Substitutions in a nanobody against an AlpA family regulator

The target is an AlpA family phage regulatory protein from Gammaproteobacteria.

Target sequence: MTSTRLLRIKQVQQLTSLSKSYIYQLCNQNQFPKSIPLVKGGTAVAWVESEIFAFIESRIKARDEGEV

Starting nanobody, numbered sequentially along the chain: QVQLQESGGGTVQPGGSLKLSCSAAPESSIKYYYMGWFRQAPGQEREFVAGIFGVLGTTYYADSVKGRFTISRDNAMNAVYLQMNSVKAEDTAVYYCAAAEVTIGFRPGLKPDYWGQGTQVTVSS

Structure prediction before any mutation:
Amino acid sequence: MTSTRLLRIKQVQQLTSLSKSYIYQLCNQNQFPKSIPLVKGGTAVAWVESEIFAFIESRIKARDEGEV
Amino acid sequence: QVQLQESGGGTVQPGGSLKLSCSAAPESSIKYYYMGWFRQAPGQEREFVAGIFGVLGTTYYADSVKGRFTISRDNAMNAVYLQMNSVKAEDTAVYYCAAAEVTIGFRPGLKPDYWGQGTQVTVSS
């Protein structure tokens, strides 16, 4: 079993330690996991939790490899 | 290229226990990978069993094994393990160790990039 959990912007900020504006900036630059619109035509979005964890893991690896 | 080798398969009675091991070649540090176990019974598609993800070590389980199987990892040994408890006849399959690189958009259960050769587990009385 793998439960898919969706995270709202405040949870994403807590997990990544990024500011709200910076998260949206990275999204616009295709440098962050893509958000999911929660309703058609609405502005509310969420992120898949596992994709946020994958982002965090990529930053840890980059630091350890000296690429950051 | 991650080279994986499974071991520990065999015959076990229903309700019994078995521990599978997967070693990665030392060139590939597994702590940065998604490591997982998949299984394939005759005539069936390969199905996800359990996974362990990245440096943080987040674990995931298929519903069919949750509470019975435990995935673990030893980064110093560059190895991943599957502890199988309370096994059932339905657990009979070839078990594959698998690895995927951590990328943006990765999700547990997607097909991994690297596979071992498999080890047979047979549950029989």

All structures and binding effects described here are computed, and none is measured.

Round 1. Is complex formation predicted to be favoured or disfavoured by the binder substitutions Y32D+F53L+L56Y? Result: Disfavoured. These remove aromatic rings from CDR1 and one CDR2 position while adding a ring at another. Neither the variant nor the starting design can be placed reliably on the target, so contacts cannot explain the decline. The start remains the parent, the best design so far.

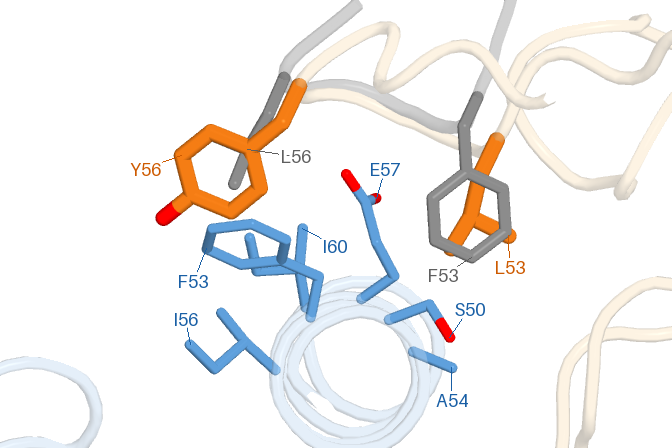
Binder L56Y+F53L near target F53, I56 and E57, with old side chains in gray, new ones in orange and target residues in blue. Dashes in these pictures mark polar contacts in a single prediction; the text follows the consensus of the predictions, so the two can differ.

Round 2. If the F53I+L56N+T103V variant were built, would it be expected to outbind the parent? Result: Probably not; it would fall short. CDR2 trades a ring for a branched chain and a leucine for a polar amide, while CDR3 loses a hydroxyl. The binding mode stays uncertain, and all three are dropped.

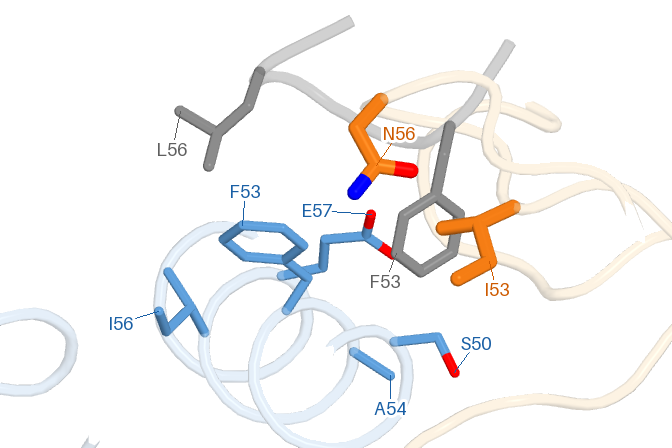
Binder F53I+L56N beside target S50, F53, A54 and E57.

Round 3. How does G105R+P108S affect the computed thermodynamic favourability of binding? Result: It goes down. CDR3 gains a positive charge and loses both a flexible glycine and a rigid proline. No dependable interface emerges to show which matters, and the parent stays.

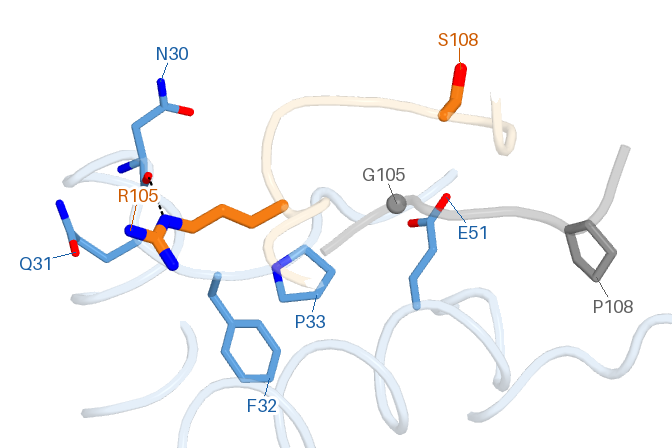
Binder G105R+P108S near target Q31, F32 and P33, with the old binder laid onto the new pose.

Round 4. What verdict does the prediction give V55A+I104V+F106Y? Result: Unfavourable; binding goes down. Hydrophobic side chains in CDR2 and CDR3 shrink, and a CDR3 ring gains a hydroxyl. These changes are chemically modest, but the docking is too uncertain to interpret them. The set is discarded.

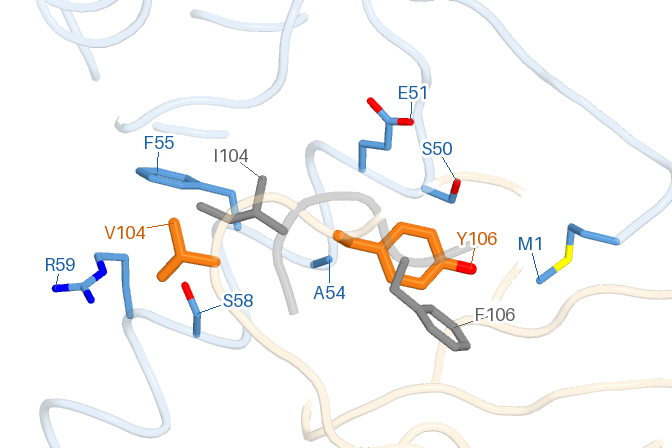
Binder I104V+F106Y near target A54, F55, S58 and R59.

Round 5. Does V55I+Y60E+G105I favour or disfavour the modelled complex? Result: It disfavours it. Positions 55 in CDR2 and 105 in CDR3 gain hydrophobic bulk, while an acid replaces the CDR2 tyrosine. The nanobody still has no settled position, leaving the cause unknown and the parent unchanged.

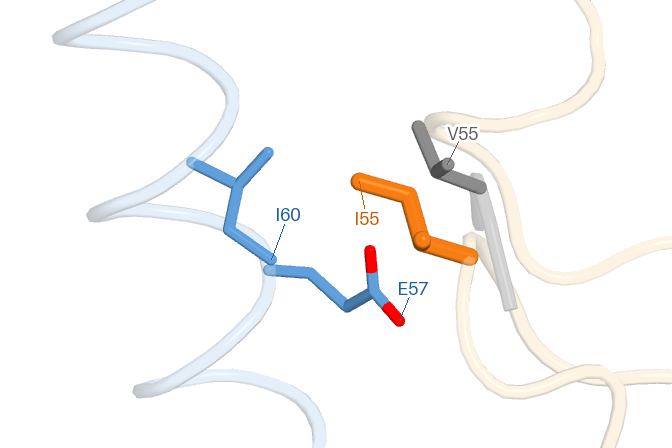
Binder V55I beside target E57 and I60.

Round 6. Would a nanobody carrying G54R+L56H+V102T+F106V be expected to bind better than the parent? Result: Probably not; it should be weaker. Both CDR2 sites and CDR3 position 102 become more polar, and position 106 loses its ring. There are no trustworthy contacts to compare, and none of the four is kept.

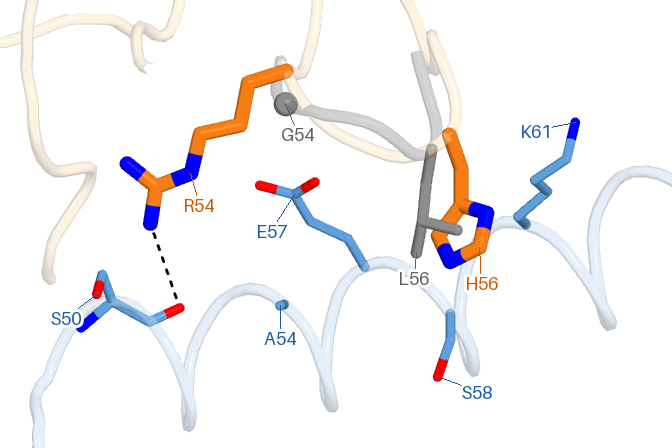
Binder L56H+G54R near target A54, E57 and K61, with the old binder superposed on the new pose.

Round 7. What does Y32P+V55E+L56I+P108N do to the predicted favourability of binding? Result: It lowers it. CDR1 gains a proline, CDR3 loses one, and CDR2 acquires an acid beside a β-branched residue. How the variant would dock is unresolved, so the start carries on as parent.

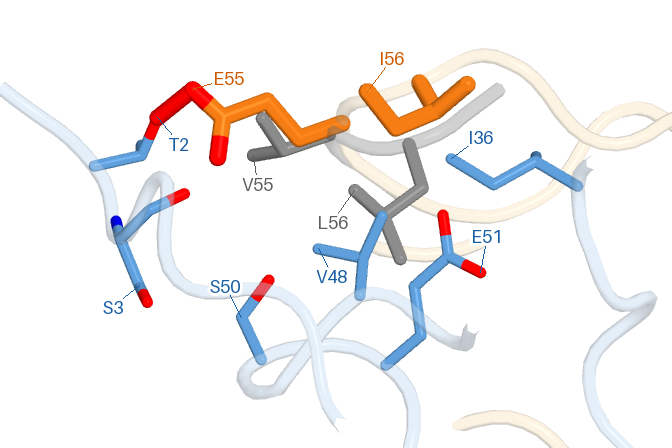
Binder L56I+V55E near target T2, S3, V48 and S50, with the old binder laid onto the new pose.

Round 8. What is the computed verdict on Y32R+F53L+R107M? Result: Unfavourable; binding declines. CDR1 and CDR2 each lose a ring, and a positive charge moves from CDR3 to CDR1. Acidic, proline and basic replacements for binder Y32 have now all appeared in rejected variants, though never alone or in a reliable complex.

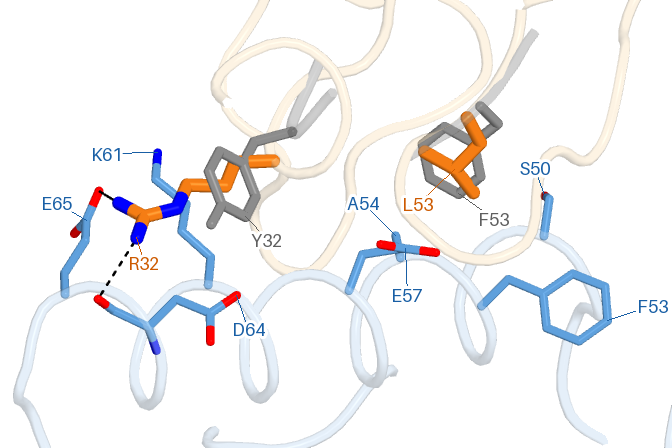
Binder F53L+Y32R near target F53, E57, K61 and D64.

Round 9. Is association predicted to be favoured or disfavoured by V55D+L56H+G105Y? Result: Disfavoured. Two hydrophobic CDR2 residues turn polar, and a CDR3 glycine becomes a large aromatic. The placement is again too doubtful to supply a reason, and the parent is retained.

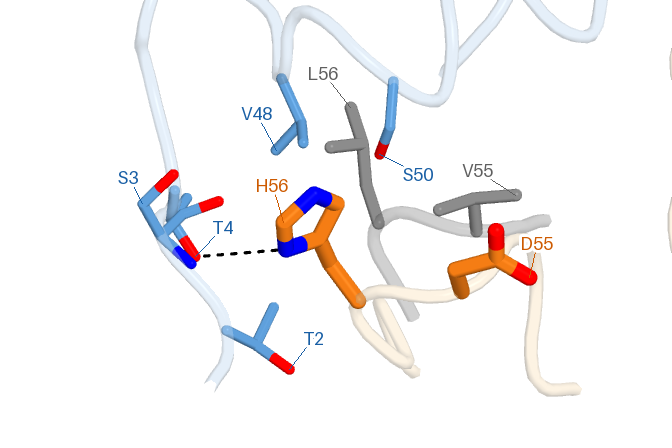
Binder L56H+V55D near target T2, S3, T4 and V48, with the old binder superposed on the new pose.

Round 10. Assuming T58P+P108Y+G109S were built, would it be expected to beat the parent at binding? Result: Most likely, yes, and by a wide margin. A well-defined complex appears. In CDR3, binder Y108 lies against target loop residues F32 and P33 and helix residues E51, A54 and F55, while binder S109 only grazes target E51. In CDR2, binder P58 rests on target F53. A broad ring suits the largely hydrophobic patch between loop and helix, which the smaller serine and asparagine of rounds 3 and 7 would cover poorly. Y108 is therefore a plausible anchor, although the three substitutions are not tested separately. This variant becomes the parent.

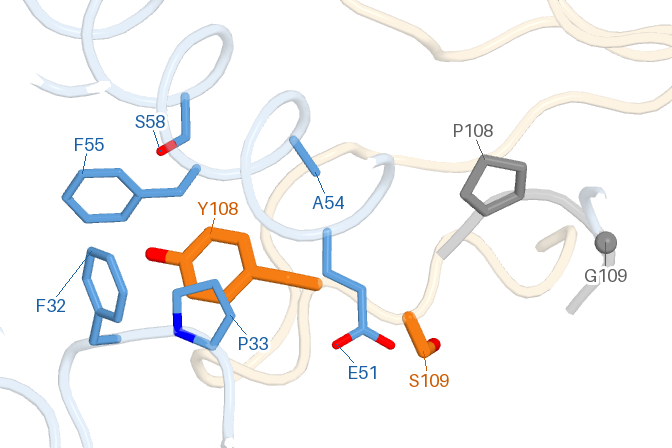
Binder P108Y+G109S near target F32, P33, E51, A54 and F55, with the old binder laid onto the new pose.

Round 11. How is the predicted thermodynamic favourability of binding affected by Y33F+L56F+V102I+I104V? Result: It goes up. In CDR2, binder F56 meets target F53, I56 and I60, as leucine did, and keeps its backbone hydrogen bond to target E57, though it no longer packs against that residue. In CDR3, I102 retains the valine's contacts with target A54, E57 and S58 and adds a backbone hydrogen bond to target K61. Position 104, previously without a lasting partner, now leans on target K61 and A62 and makes a backbone hydrogen bond to target R59. Binder T103 gains one to target S58, F33 in CDR1 brushes target E57, and Y108 loses touch with target E51. A closer fit of CDR3 along the helix may explain the gain. I104V was also in the rejected round 4 set, so it guarantees nothing by itself. All four are carried forward.

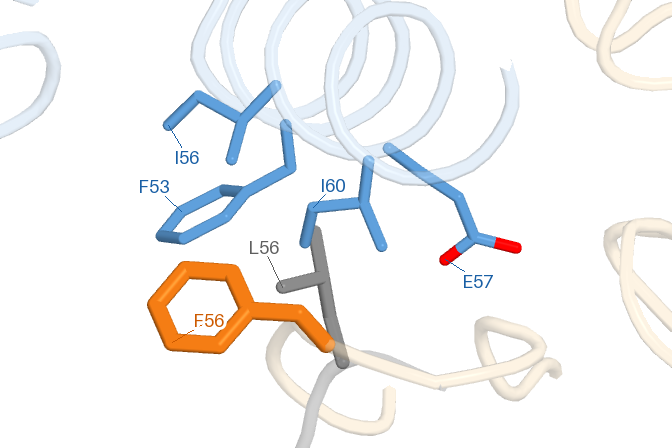
Binder L56F beside target F53, I56, E57 and I60.

Round 12. What verdict does the modelling give F53Q+F106Q? Result: Strongly unfavourable; predicted binding falls sharply. In the parent, binder F53 in CDR2 spreads across target S50, F53, A54 and E57, while binder F106 in CDR3 touches only target Q31. With glutamines there, the complex is no longer well defined. A flexible, polar amide is a poor stand-in for a ring on the helix face, so position 53 is the likelier cause, though it is not isolated. Both are rejected.

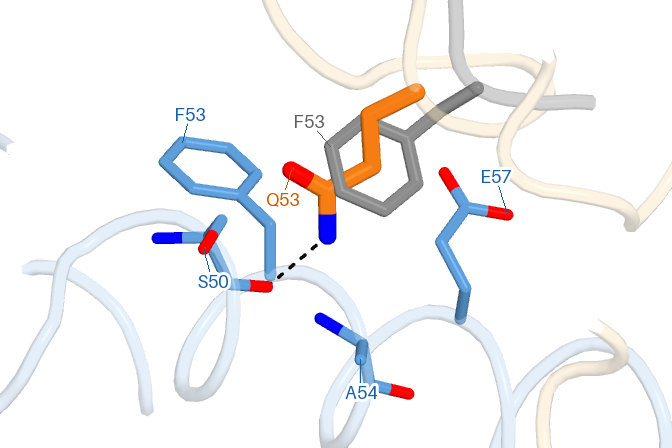
Binder F53Q beside target S50, F53, A54 and E57.

Round 13. Does the computation favour or disfavour complex formation with F56L+V104P? Result: It disfavours it. Binder L56 still reaches target F53, I56 and I60, keeps the backbone hydrogen bond to target E57 and again packs against it. The larger change is in CDR3, where P104 touches only target S58, giving up the contacts with target K61 and A62 and the hydrogen bond to target R59. Binder T103 loses its bond to target S58, F106 leaves target Q31, and Y108 regains target E51. Proline restricts the backbone and lacks an amide hydrogen, so it may disturb the loop's fit, but the smaller side chain at 56 could also contribute. The parent stands.

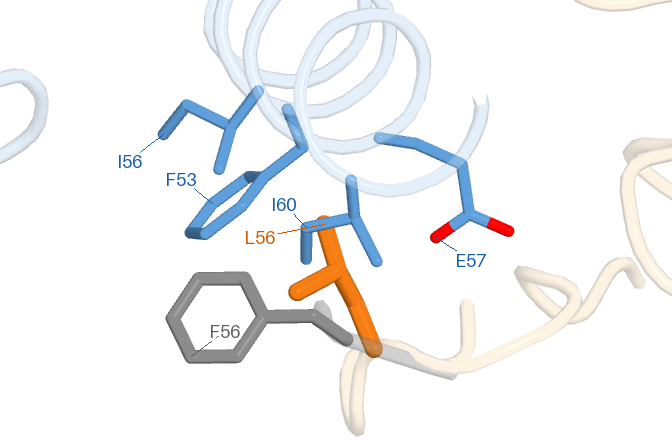
Binder F56L beside target F53, I56, E57 and I60.

Round 14. If made, would F53Y+I102P+F106P+Y108P be expected to bind better than the parent? Result: Probably not; it would fall far short. The variant cannot be docked with confidence. Prolines replace binder I102, which lay along the helix and hydrogen-bonded to target K61, F106, which touched target Q31, and Y108, which covered target F32, P33, A54 and F55. They remove contact surface and probably reshape CDR3, masking any effect of the hydroxyl added at binder position 53. None is kept.

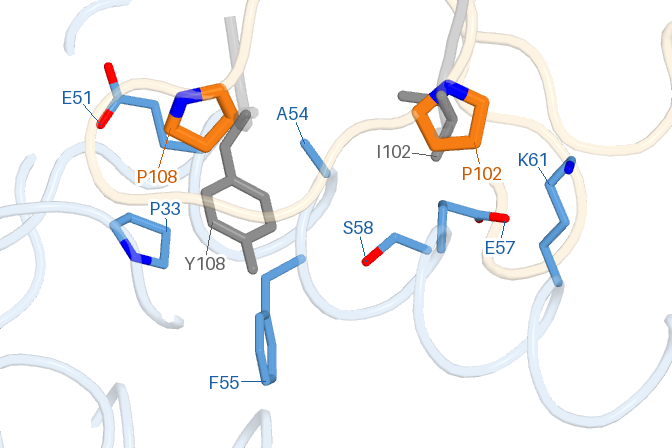
Binder Y108P+I102P near target P33, A54, F55, S58 and K61.

Round 15. How does Y32D+Y34F+T103L+Y108F change the computed favourability of binding? Result: It drops steeply, and the interface becomes uncertain. In the parent's CDR1, Y32 lies against target K61 and D64 and hydrogen-bonds to D64, while Y34 touches target M1. Aspartate at 32 removes the ring and would put one acid near another, a plausible penalty. However, binder positions 34, 103 and 108 all lose hydroxyls too, and T103 had a backbone hydrogen bond to target S58, so the blame cannot be assigned. The parent is unchanged.

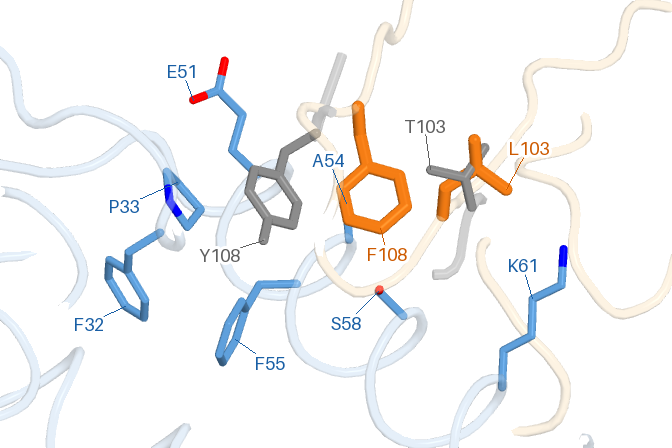
Binder Y108F+T103L near target F32, P33, F55 and S58, with the variant laid onto the earlier design's pose.

Round 16. What is the predicted verdict on F106G+R107P? Result: Favourable; binding goes up. Binder F106 had touched target Q31 and R107 had no persistent partner; neither new CDR3 residue holds a steady contact. The backbone hydrogen bonds from binder T103 to target S58 and from V104 to target R59 also disappear, so contacts do not explain the gain. Glycine and proline often suit turns and may help the loop adopt its bound shape. The ring at 106 seems dispensable here, which supports suspecting F53Q in round 12. Both substitutions are kept.

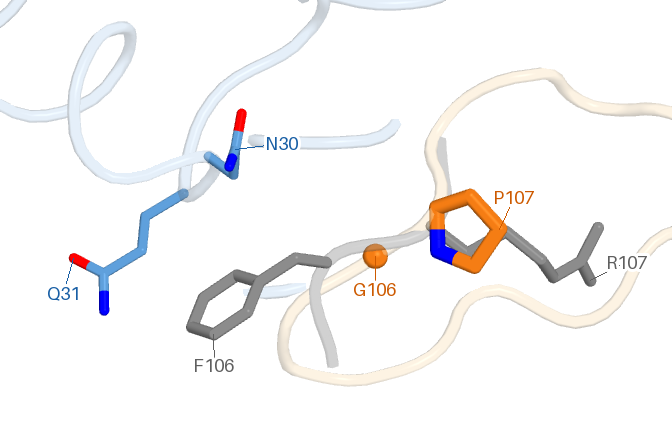
Binder F106G+R107P near target N30 and Q31.

The best design overall is the round 16 variant, Y33F+L56F+T58P+V102I+I104V+F106G+R107P+P108Y+G109S, which has a confidently modelled interface and is predicted to bind far better than the start.

Final sequence: QVQLQESGGGTVQPGGSLKLSCSAAPESSIKYFYMGWFRQAPGQEREFVAGIFGVFGPTYYADSVKGRFTISRDNAMNAVYLQMNSVKAEDTAVYYCAAAEITVGGPYSLKPDYWGQGTQVTVSS

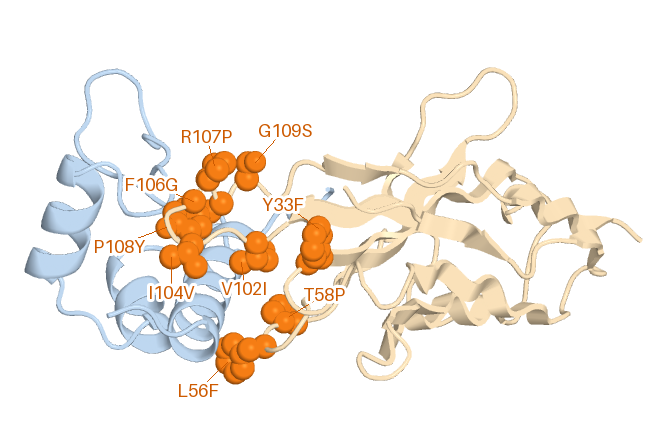
The final complex, with the target in pale blue, the binder in pale orange and side chains that differ from the start as orange spheres.

The predictions favour a binder that covers the target's helix from E49 to D64 and the neighbouring F32 and P33 with hydrophobic side chains. Binder Y108 supplies a ring between loop and helix. Binder F53, F56 and P58 surround target F53, with F56 extending to target I56 and I60. Aliphatic binder residues I102, V104 and L110 follow the helix from target S50 to A62, while binder Y34 and framework F48 meet the target's N-terminus.

The favoured design also gives the helix's charged residues partners. The backbone of binder G54, V55 and F56 hydrogen-bonds to target E57, binder Y60 and Y32 hydrogen-bond to target E49 and D64 respectively, and binder E101 forms a salt bridge with target K61. Binder positions 106 and 107 need no lasting target contact and do well as glycine and proline. Although every substitution is judged in combination, the predictions argue against glutamine at binder position 53, an acid at 32, and proline at 102, 104 or 108.